# Reshaping a nanobody against holo-[acyl-carrier-protein] synthase

A methionine, flexible and oily, sits in a short loop between two helices of our target, holo-[acyl-carrier-protein] synthase from Pseudomonadota. What should a nanobody offer such a surface?

The target sequence: MIYGIGTDLVETSRITRLLEKYGERFARRLLTDEEWPEYAKSMQPAMFLAKRFAAKEALAKAFGTGIRHPVSLSHIGVTHDTLGKPYFKFHPELHTLVQNEGITRHHLSISDELNLACAFVILEK

The starting nanobody: QLQLVESGGGLVQAGGSMRLSCAASRNVYSFVAGWHRQAPGKQRELVAKIFLSSLYYADSVKGRFTISRDNTKNTVYLQMNSLKVEDTAVYYCAAHDQSIGESYWGQGTQVTVSS

Folding the sequences together gives this model.
Amino acid sequence: MIYGIGTDLVETSRITRLLEKYGERFARRLLTDEEWPEYAKSMQPAMFLAKRFAAKEALAKAFGTGIRHPVSLSHIGVTHDTLGKPYFKFHPELHTLVQNEGITRHHLSISDELNLACAFVILEK
Amino acid sequence: QLQLVESGGGLVQAGGSMRLSCAASRNVYSFVAGWHRQAPGKQRELVAKIFLSSLYYADSVKGRFTISRDNTKNTVYLQMNSLKVEDTAVYYCAAHDQSIGESYWGQGTQVTVSS
Repeated sequence: MIYGIGTDLVETSRITRLLEKYGERFARRLLTDEEWPEYAKSMQPAMFLAKRFAAKEALAKAFGTGIRHPVSLSHIGVTHDTLGKPYFKFHPELHTLVQNEGITRHHLSISDELNLACAFVILEK
Repeated sequence: QLQLVESGGGLVQAGGSMRLSCAASRNVYSFVAGWHRQAPGKQRELVAKIFLSSLYYADSVKGRFTISRDNTKNTVYLQMNSLKVEDTAVYYCAAHDQSIGESYWGQGTQVTVSS
């Protein structure tokens, strides 16, 4: 049974403007410590951040809360399996919300085209 | 359209220093700039990257190499210190324009480190 769905679109130009305005502090706020090494070596940092921002926003929409505690950027990690499929890794506080809401499974898909990133999230109960 | 021209390569003794320059045909301030290298029989690898205030270095060069840029000269630099024979490679300058998703490469400059 579907608990919620979320989708989000992020242009790399929005990310580039945020990086120009706030510098590295923007990326530090968006990414978890576990995500940082991959970001640091990326030759496409704006697209990298656009994908992560879209994924985390889509998750927040699937919860129905938007980005607010405990569904916060620092509580949402994005990683990949050996086939390159993305999935979420939740901070313990967010995991508690997941359990309390009866959410048993999630699905994450990320796509990009040129200067646009898209993420789609399904939460199952 | 962007052209990148590397210079500063050549022969150097192990333990020595060398500075590579990458002259861009126009301003690349908003681009992701980097240096890659390809040793004989090896794959091309990212050595160093600069984007706004963010820097990256491969583990093999960390502490020995420094990437920098001078936006008034449209030039990206790689300062290479404490050079090792293993650093021998063709070094390529690269710039990536994130607004259009295009990458630009220079022709490469040979760095040879002799023992």

Every structure and outcome here comes from computer prediction, with no laboratory measurement behind it. Residues are numbered sequentially along each chain, not by an antibody scheme. Each mutant is made from the best design so far and compared with it.

## Lys49Leu

The starting nanobody has no reliable placement on the target, so its CDR2 residue Lys49 has no known partner. Does trading its charge for an oily leucine help?

The mutant is predicted to bind more weakly, and lysine stays. Its placement is also uncertain, so no contact explains the loss.

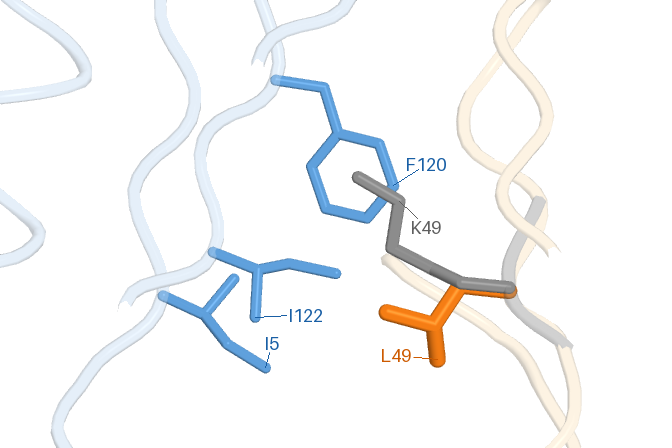
Lys49Leu, with the old binder laid onto the mutant's tentative pose, shows the old side chain in gray, the new in orange, and target Ile5, Phe120 and Ile122 in blue. The close-ups each come from a single predicted structure, whose polar contacts are dashed; the discussion ignores those that don't recur across predictions.

## Tyr56Asp

Tyr56, also in CDR2, likewise has no assignable contacts. What if its ring gives way to a small, charged aspartate?

We expect a weaker binder and keep tyrosine. With neither design settled on the target, the cause remains open.

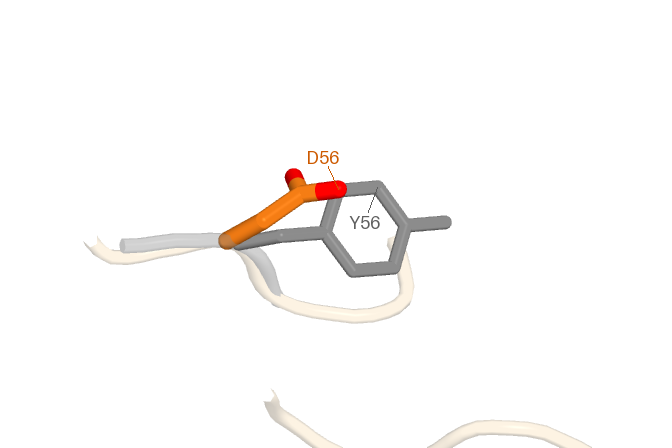
Tyr56Asp, with the old binder laid onto the mutant's pose and no target residue close enough to draw.

## Gln98Arg

Gln98 lies in CDR3, its partners still unknown. Would a longer, positively charged arginine serve better?

Predicted binding is weaker, so glutamine remains. There is still no dependable interface to interpret.

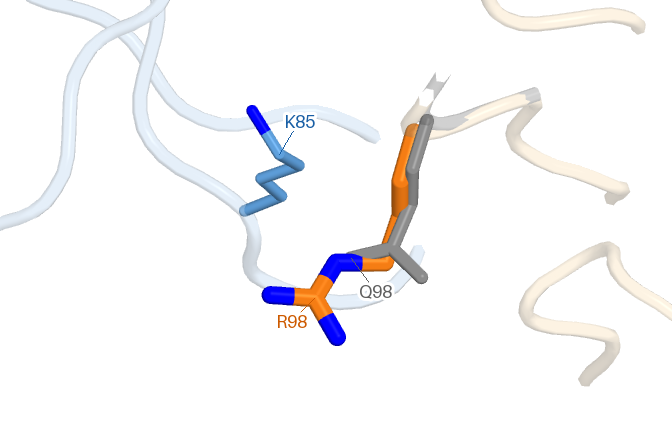
Gln98Arg near target Lys85, with the old binder laid onto the mutant's pose.

## Tyr29Ala

In CDR1, Tyr29 has no established contacts either. What comes of cutting it back to alanine?

This mutant is predicted to bind more tightly and becomes the best design so far. The nanobody now takes a definite position, although its Ala29 makes no lasting contact with the target. The effect may be indirect: perhaps the ring obstructs this approach or favors another loop shape.

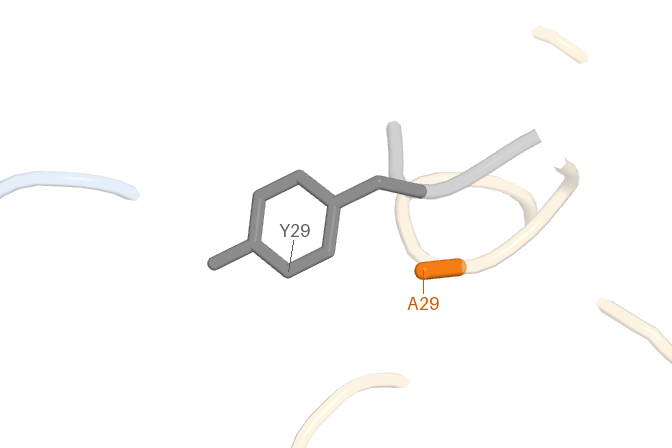
Tyr29Ala, with no target residue near enough to draw.

## Gln98Trp

The binder's Gln98 now rests against target Pro45 and Ala46 and hydrogen-bonds to the Ala46 backbone. Can tryptophan's broad ring make more of this spot?

The mutant is expected to be a far weaker binder and is dropped. It loses its definite placement, plausibly because the ring cannot fit where the slender amide reaches the backbone.

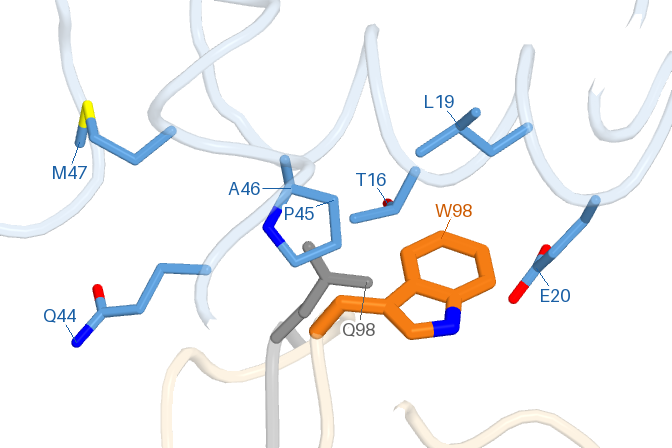
Gln98Trp among target Thr16, Gln44, Pro45 and Ala46.

## Lys49Asn

The binder's Lys49 hydrogen-bonds to the backbone of target Ala40 and Ser42 and lies along Met43. Can asparagine, also a hydrogen-bond donor, stand in?

Binding is predicted to be much weaker, so lysine stays. The mutant cannot be placed reliably. Asparagine probably lacks the reach and charge to engage the carbonyls at the helix end, and the leucine tried earlier has no donor in its side chain.

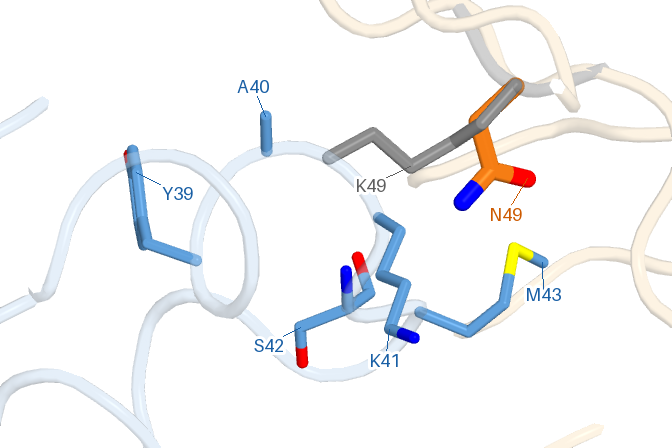
Lys49Asn, laid onto the earlier design's pose, beside target Ala40, Ser42 and Met43.

## Gly101Gln

Gly101 in CDR3 has no consistent contact with the target. What happens when it acquires a glutamine side chain?

The result is expected to be a stronger binder, and we carry it forward. Gln101 hydrogen-bonds to target Thr12 and touches Met47 and Leu114. It seems to bridge a gap, offering both a polar tip and a carbon stem suited to nonpolar neighbors.

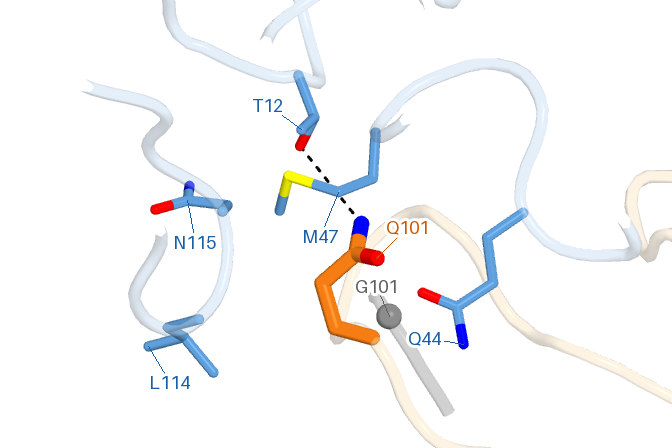
Gly101Gln with target Thr12, Met47, Leu114 and Asn115.

## Ser54His + Tyr56Trp

In CDR2, Ser54 touches and hydrogen-bonds to target Glu24, while Tyr56 leans on target Ala40 and Lys41. Does enlarging both make a difference?

Predicted binding is essentially unchanged, and the pair is not adopted. His54 still touches Glu24, now bonding to its backbone, and Trp56 keeps the tyrosine's partners. The added bulk apparently finds nothing new, though opposing effects could cancel.

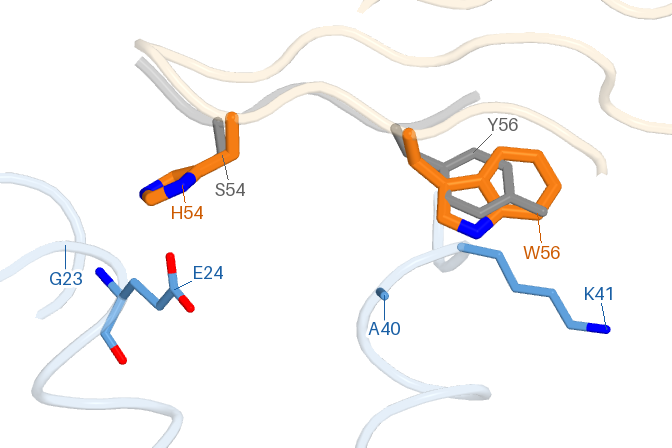
Ser54His + Tyr56Trp with target Glu24, Ala40 and Lys41.

## Ala94Tyr

Ala94, at the base of CDR3, only grazes target Met43. Is there room for tyrosine?

This mutant is predicted to bind more weakly, so alanine stays. Tyr94 does press against Met43, but the binder's Gln101 shifts from target Leu114 to Asn115. Accommodating the ring may displace CDR3 at a cost that outweighs the added contact.

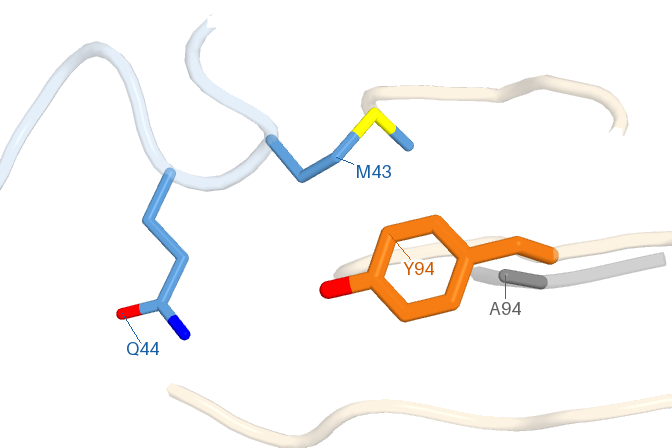
Ala94Tyr beside target Met43 and Gln44.

## Gln98His

Recall that the binder's Gln98 meets target Pro45 and Ala46 and bonds to the latter's backbone. How does histidine, polar and smaller than tryptophan, fare?

A weaker binder is expected, and we discard it. His98 touches target Thr16 and Ala46 and hydrogen-bonds to Thr16, but gives up Pro45 and the backbone bond. The new bond appears not to repay those losses.

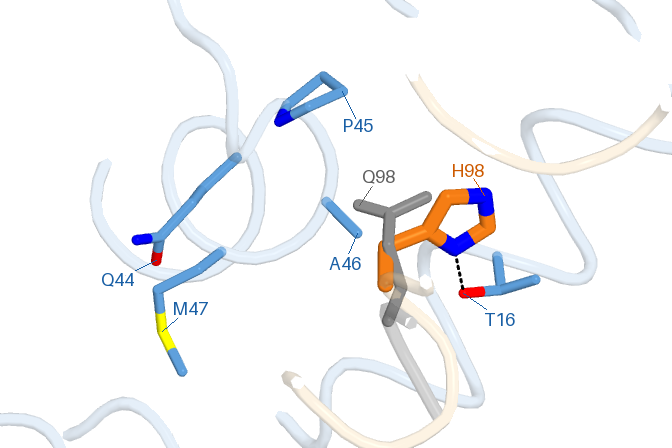
Gln98His with target Thr16, Pro45 and Ala46.

## Gln98Gly

Suppose the binder's Gln98 loses the side chain it lays against target Pro45 and Ala46. Is glycine's flexibility a useful exchange?

The prediction is for weaker binding, and glutamine stays. Gly98 merely brushes target Thr12. Since larger and smaller replacements both lose, glutamine's particular reach and amide geometry probably matter.

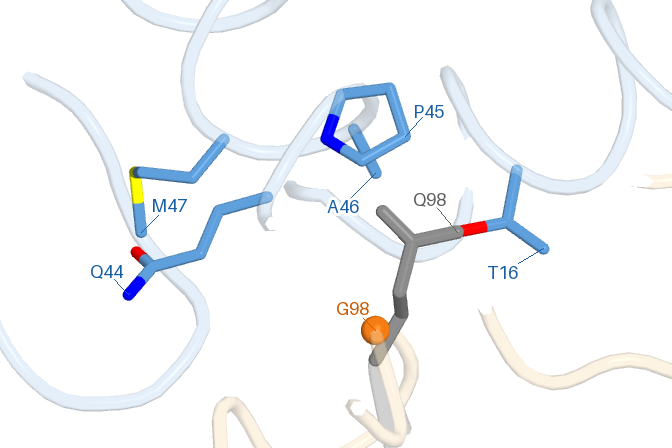
Gln98Gly near target Gln44, Pro45 and Ala46.

## Phe51Tyr

Phe51 in CDR2 sits against target Leu19 and Pro45. How much can one added hydroxyl change?

The mutant is predicted to bind far more tightly and becomes the best design so far. Tyr51 keeps Pro45 but loses Leu19. Over in CDR3, the Ser99 backbone and Gln101 gain hydrogen bonds to target Asn115, against which Gln101 also settles. The hydroxyl shows no bond of its own to the target, so local contacts do not explain the gain; it may reseat the whole binder.

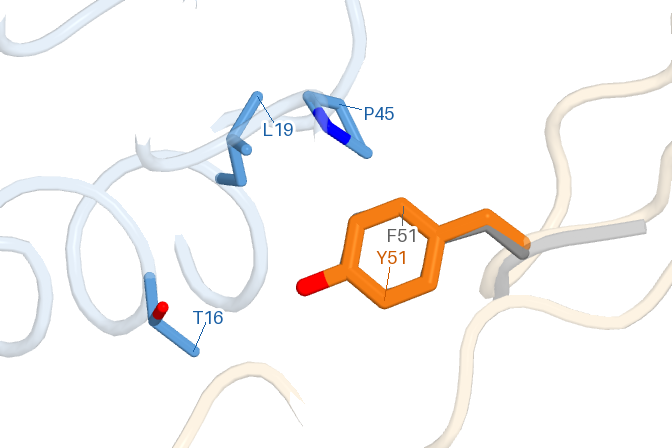
Phe51Tyr with target Thr16, Leu19 and Pro45.

## Gly34Ile + Tyr56Asp

Gly34 in CDR1 just reaches target Met43, and the binder's Tyr56 covers target Ala40 and Lys41. What about isoleucine near the methionine and aspartate near the lysine?

Together they are expected to make a much weaker binder, and neither is kept. The placement becomes uncertain. Isoleucine may crowd Met43, and aspartate, already unfavorable in the starting design, removes a broad packing surface, but we cannot divide the blame.

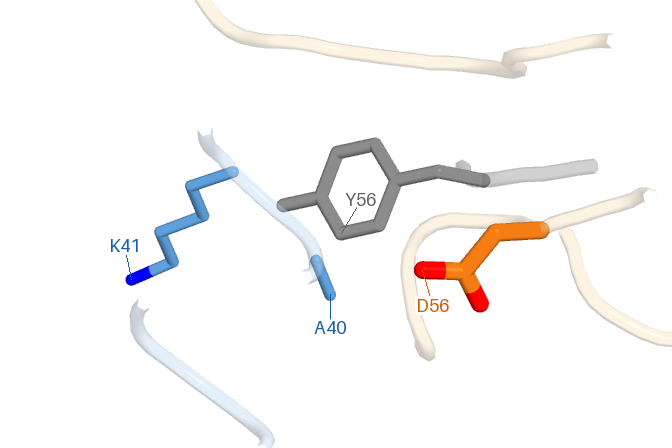
The Tyr56Asp substitution beside target Ala40 and Lys41.

## Tyr51Phe + Ser99Ile

The binder's Tyr51 touches target Pro45, and its Ser99 bonds through the backbone to target Asn115. What if both become more hydrophobic?

Predicted binding weakens sharply, and the pair is rejected. Phe51 regains target Leu19, but Ile99 hardly reaches Asn115. The binder's Leu52 also leaves target Glu20, and its Gln101 loses target Thr12 and Met47. Undoing the favorable Phe51Tyr probably contributes, while isoleucine's share is unknown.

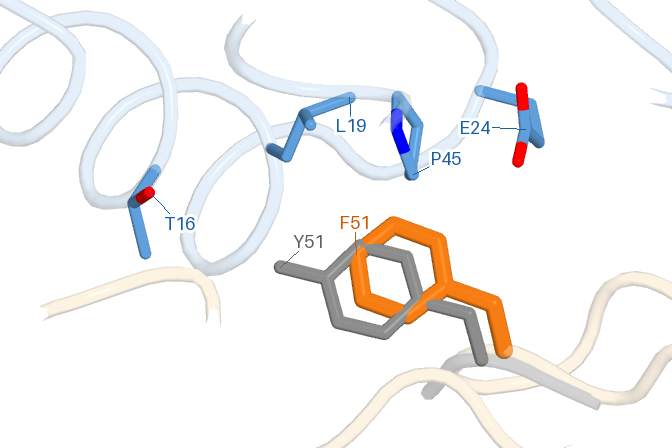
The Tyr51Phe substitution with target Thr16, Leu19, Glu24 and Pro45.

## Val32Thr

Val32 in CDR1 nestles against target Met43 and Pro45. Threonine has nearly the same shape, with a hydroxyl replacing a methyl; does that suit the site?

This mutant is predicted to bind more weakly, so valine stays. Thr32 keeps both partners and bonds to the Met43 backbone. The binder's Gln98 bonds there too and meets target Gln44, but its Gln101 loses the bond to target Thr12 and its packing against Asn115. Burying a hydroxyl among nonpolar side chains may be costly, and CDR3 seems to shift as well.

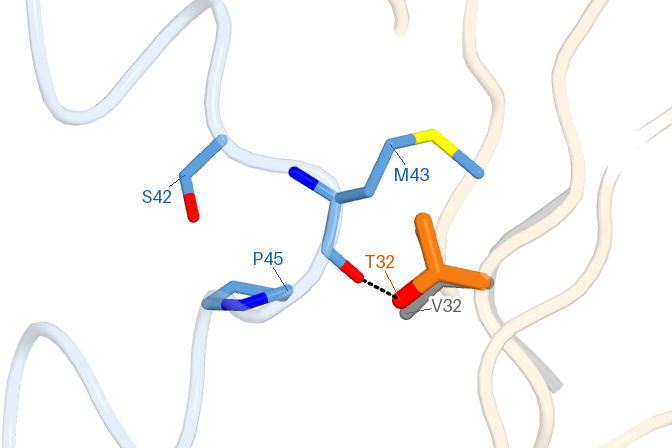
Val32Thr with target Ser42, Met43 and Pro45.

## His96Gln

His96 in CDR3 lies against target Gln44. Would a flexible glutamine do better than the ring?

We expect a weaker binder and retain histidine. Gln96 adds contact with target Met43, and the binder's Gln98 again engages Gln44 and the Met43 backbone. Meanwhile its Ser99 and Gln101 let go of target Asn115. CDR3 appears to lean toward the methionine loop at the expense of its other foothold.

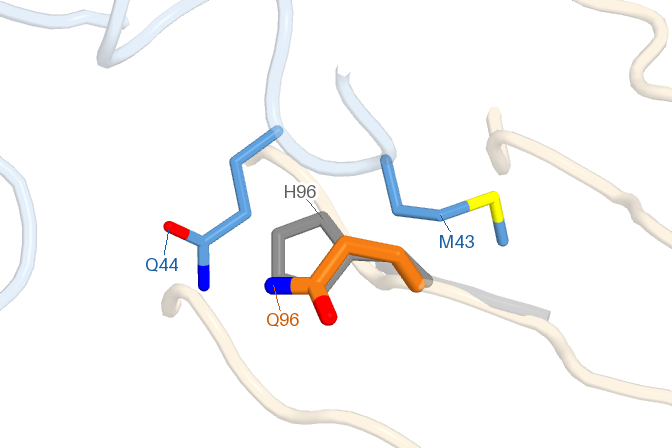
His96Gln beside target Met43 and Gln44.

## Tyr51Trp

The binder's Tyr51 rests on target Pro45. Proline often pairs well with aromatic rings, so what does a larger one bring?

The mutant is predicted to bind far more weakly, and tyrosine stays. Trp51 reaches target Leu19 and Pro45, yet the binder's Ser54 loses target Glu24 and its Gln101 loses target Met47. With phenylalanine also inferior, tyrosine's size and polar tip together may set how the binder sits.

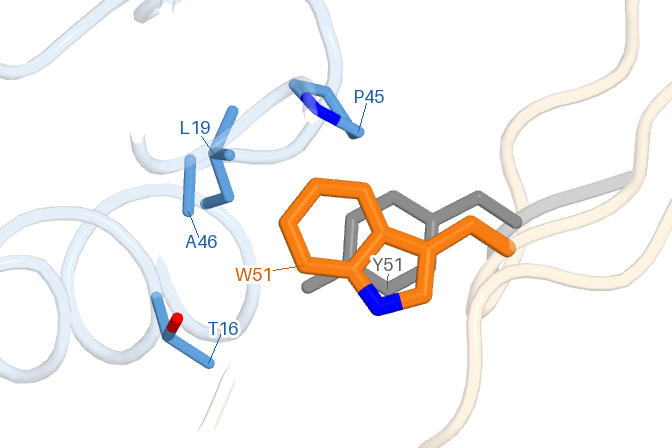
Tyr51Trp with target Thr16, Leu19, Pro45 and Ala46.

## Ser99Tyr + Ile100Thr

In CDR3, the Ser99 backbone bonds to target Asn115, which Ile100 only skims. What follows from making the first aromatic and the second polar?

The mutant is expected to be a stronger binder, and both substitutions go forward. Tyr99 lies along target Ser13, Thr16, Arg17 and Glu20, hydrogen-bonding to Glu20, while Thr100 has no persistent partner. The binder's Gln98 gains packing and a backbone hydrogen bond with target Thr16. Its Gln101 settles against target Thr12 but loses its bonds to Thr12 and Asn115. Covering the helix face is a plausible source of the gain, although neither substitution is tested alone.

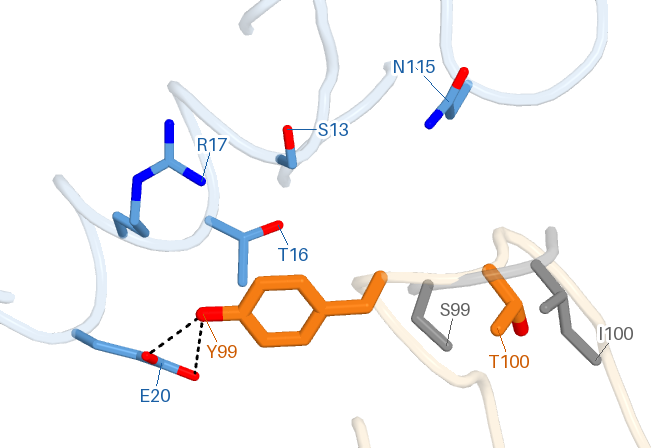
Ser99Tyr + Ile100Thr with target Ser13, Thr16, Arg17, Glu20 and Asn115.

## Val32Thr + Tyr99Leu

The binder's Val32 touches target Met43 and Pro45, and its Tyr99 spans the target helix from Ser13 to Glu20. Can threonine and leucine take over?

Much weaker binding is predicted, and neither is kept. Thr32 bonds to the Met43 backbone but loses Pro45, while Leu99 leaves the helix and bonds through its backbone to target Asn115. The binder's Gln98 trades its bond with target Thr16 for one with the Met43 backbone, and its Leu46 and Tyr51 lose target Met43 and Leu19, respectively. Val32Thr alone cost less in an earlier design, which suggests that removing the tyrosine adds to the damage.

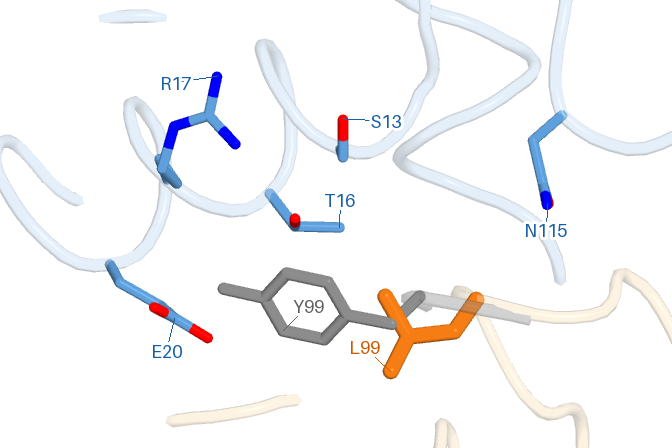
The Tyr99Leu substitution with target Ser13, Thr16, Arg17, Glu20 and Asn115.

## Tyr29Ala + Phe51Tyr + Ser99Tyr + Ile100Thr + Gly101Gln

The best design overall carries these five substitutions. Its interface is modelled with confidence, and it is predicted to bind far more tightly than the starting nanobody.

Its sequence: QLQLVESGGGLVQAGGSMRLSCAASRNVASFVAGWHRQAPGKQRELVAKIYLSSLYYADSVKGRFTISRDNTKNTVYLQMNSLKVEDTAVYYCAAHDQYTQESYWGQGTQVTVSS

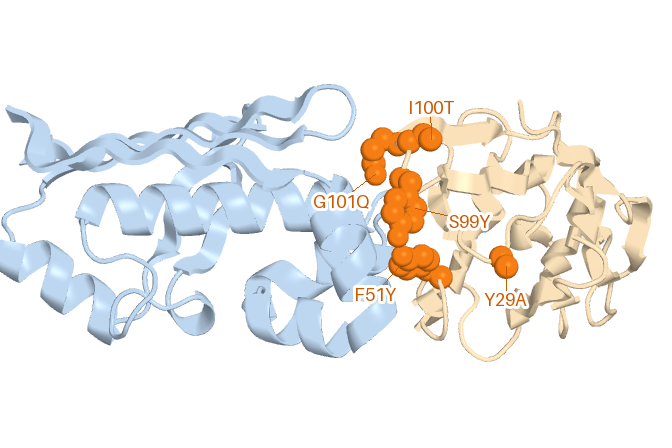
The whole complex, with the target in pale blue, the binder in pale orange and the side chains that differ from the start as orange spheres.

So what does this target want? The predictions favor surrounding its Met43 with the binder's Val32, His36, Leu46, Lys49 and His96. They prefer nonpolar valine at binder position 32, histidine at 96, and long hydrogen-bond donors that reach the target's backbone: lysine at 49 for Ala40 and Ser42, and glutamine at 98 for Ala46.

Around that center, they favor tyrosine at binder position 51, which in this design meets both target Pro45 and Leu19, and an aromatic ring at 56 over target Ala40 and Lys41. The binder's Leu52 contacts target Glu20, a polar residue at 54 engages target Glu24, and glutamine at 101 reaches target Thr12, Met47 and Asn115. Tyrosine at 99, introduced together with threonine at 100, covers the helix around target Thr16, and alanine is preferred to tyrosine at 29.

The predictions argue against a bulky ring at binder position 94, phenylalanine or tryptophan at 51, aspartate at 56, and every replacement tried for Lys49 or Gln98. They also discourage extra contact with target Met43 when it unsettles CDR3 elsewhere, because a new contact is worth having only if it outweighs what the rest of the interface gives up.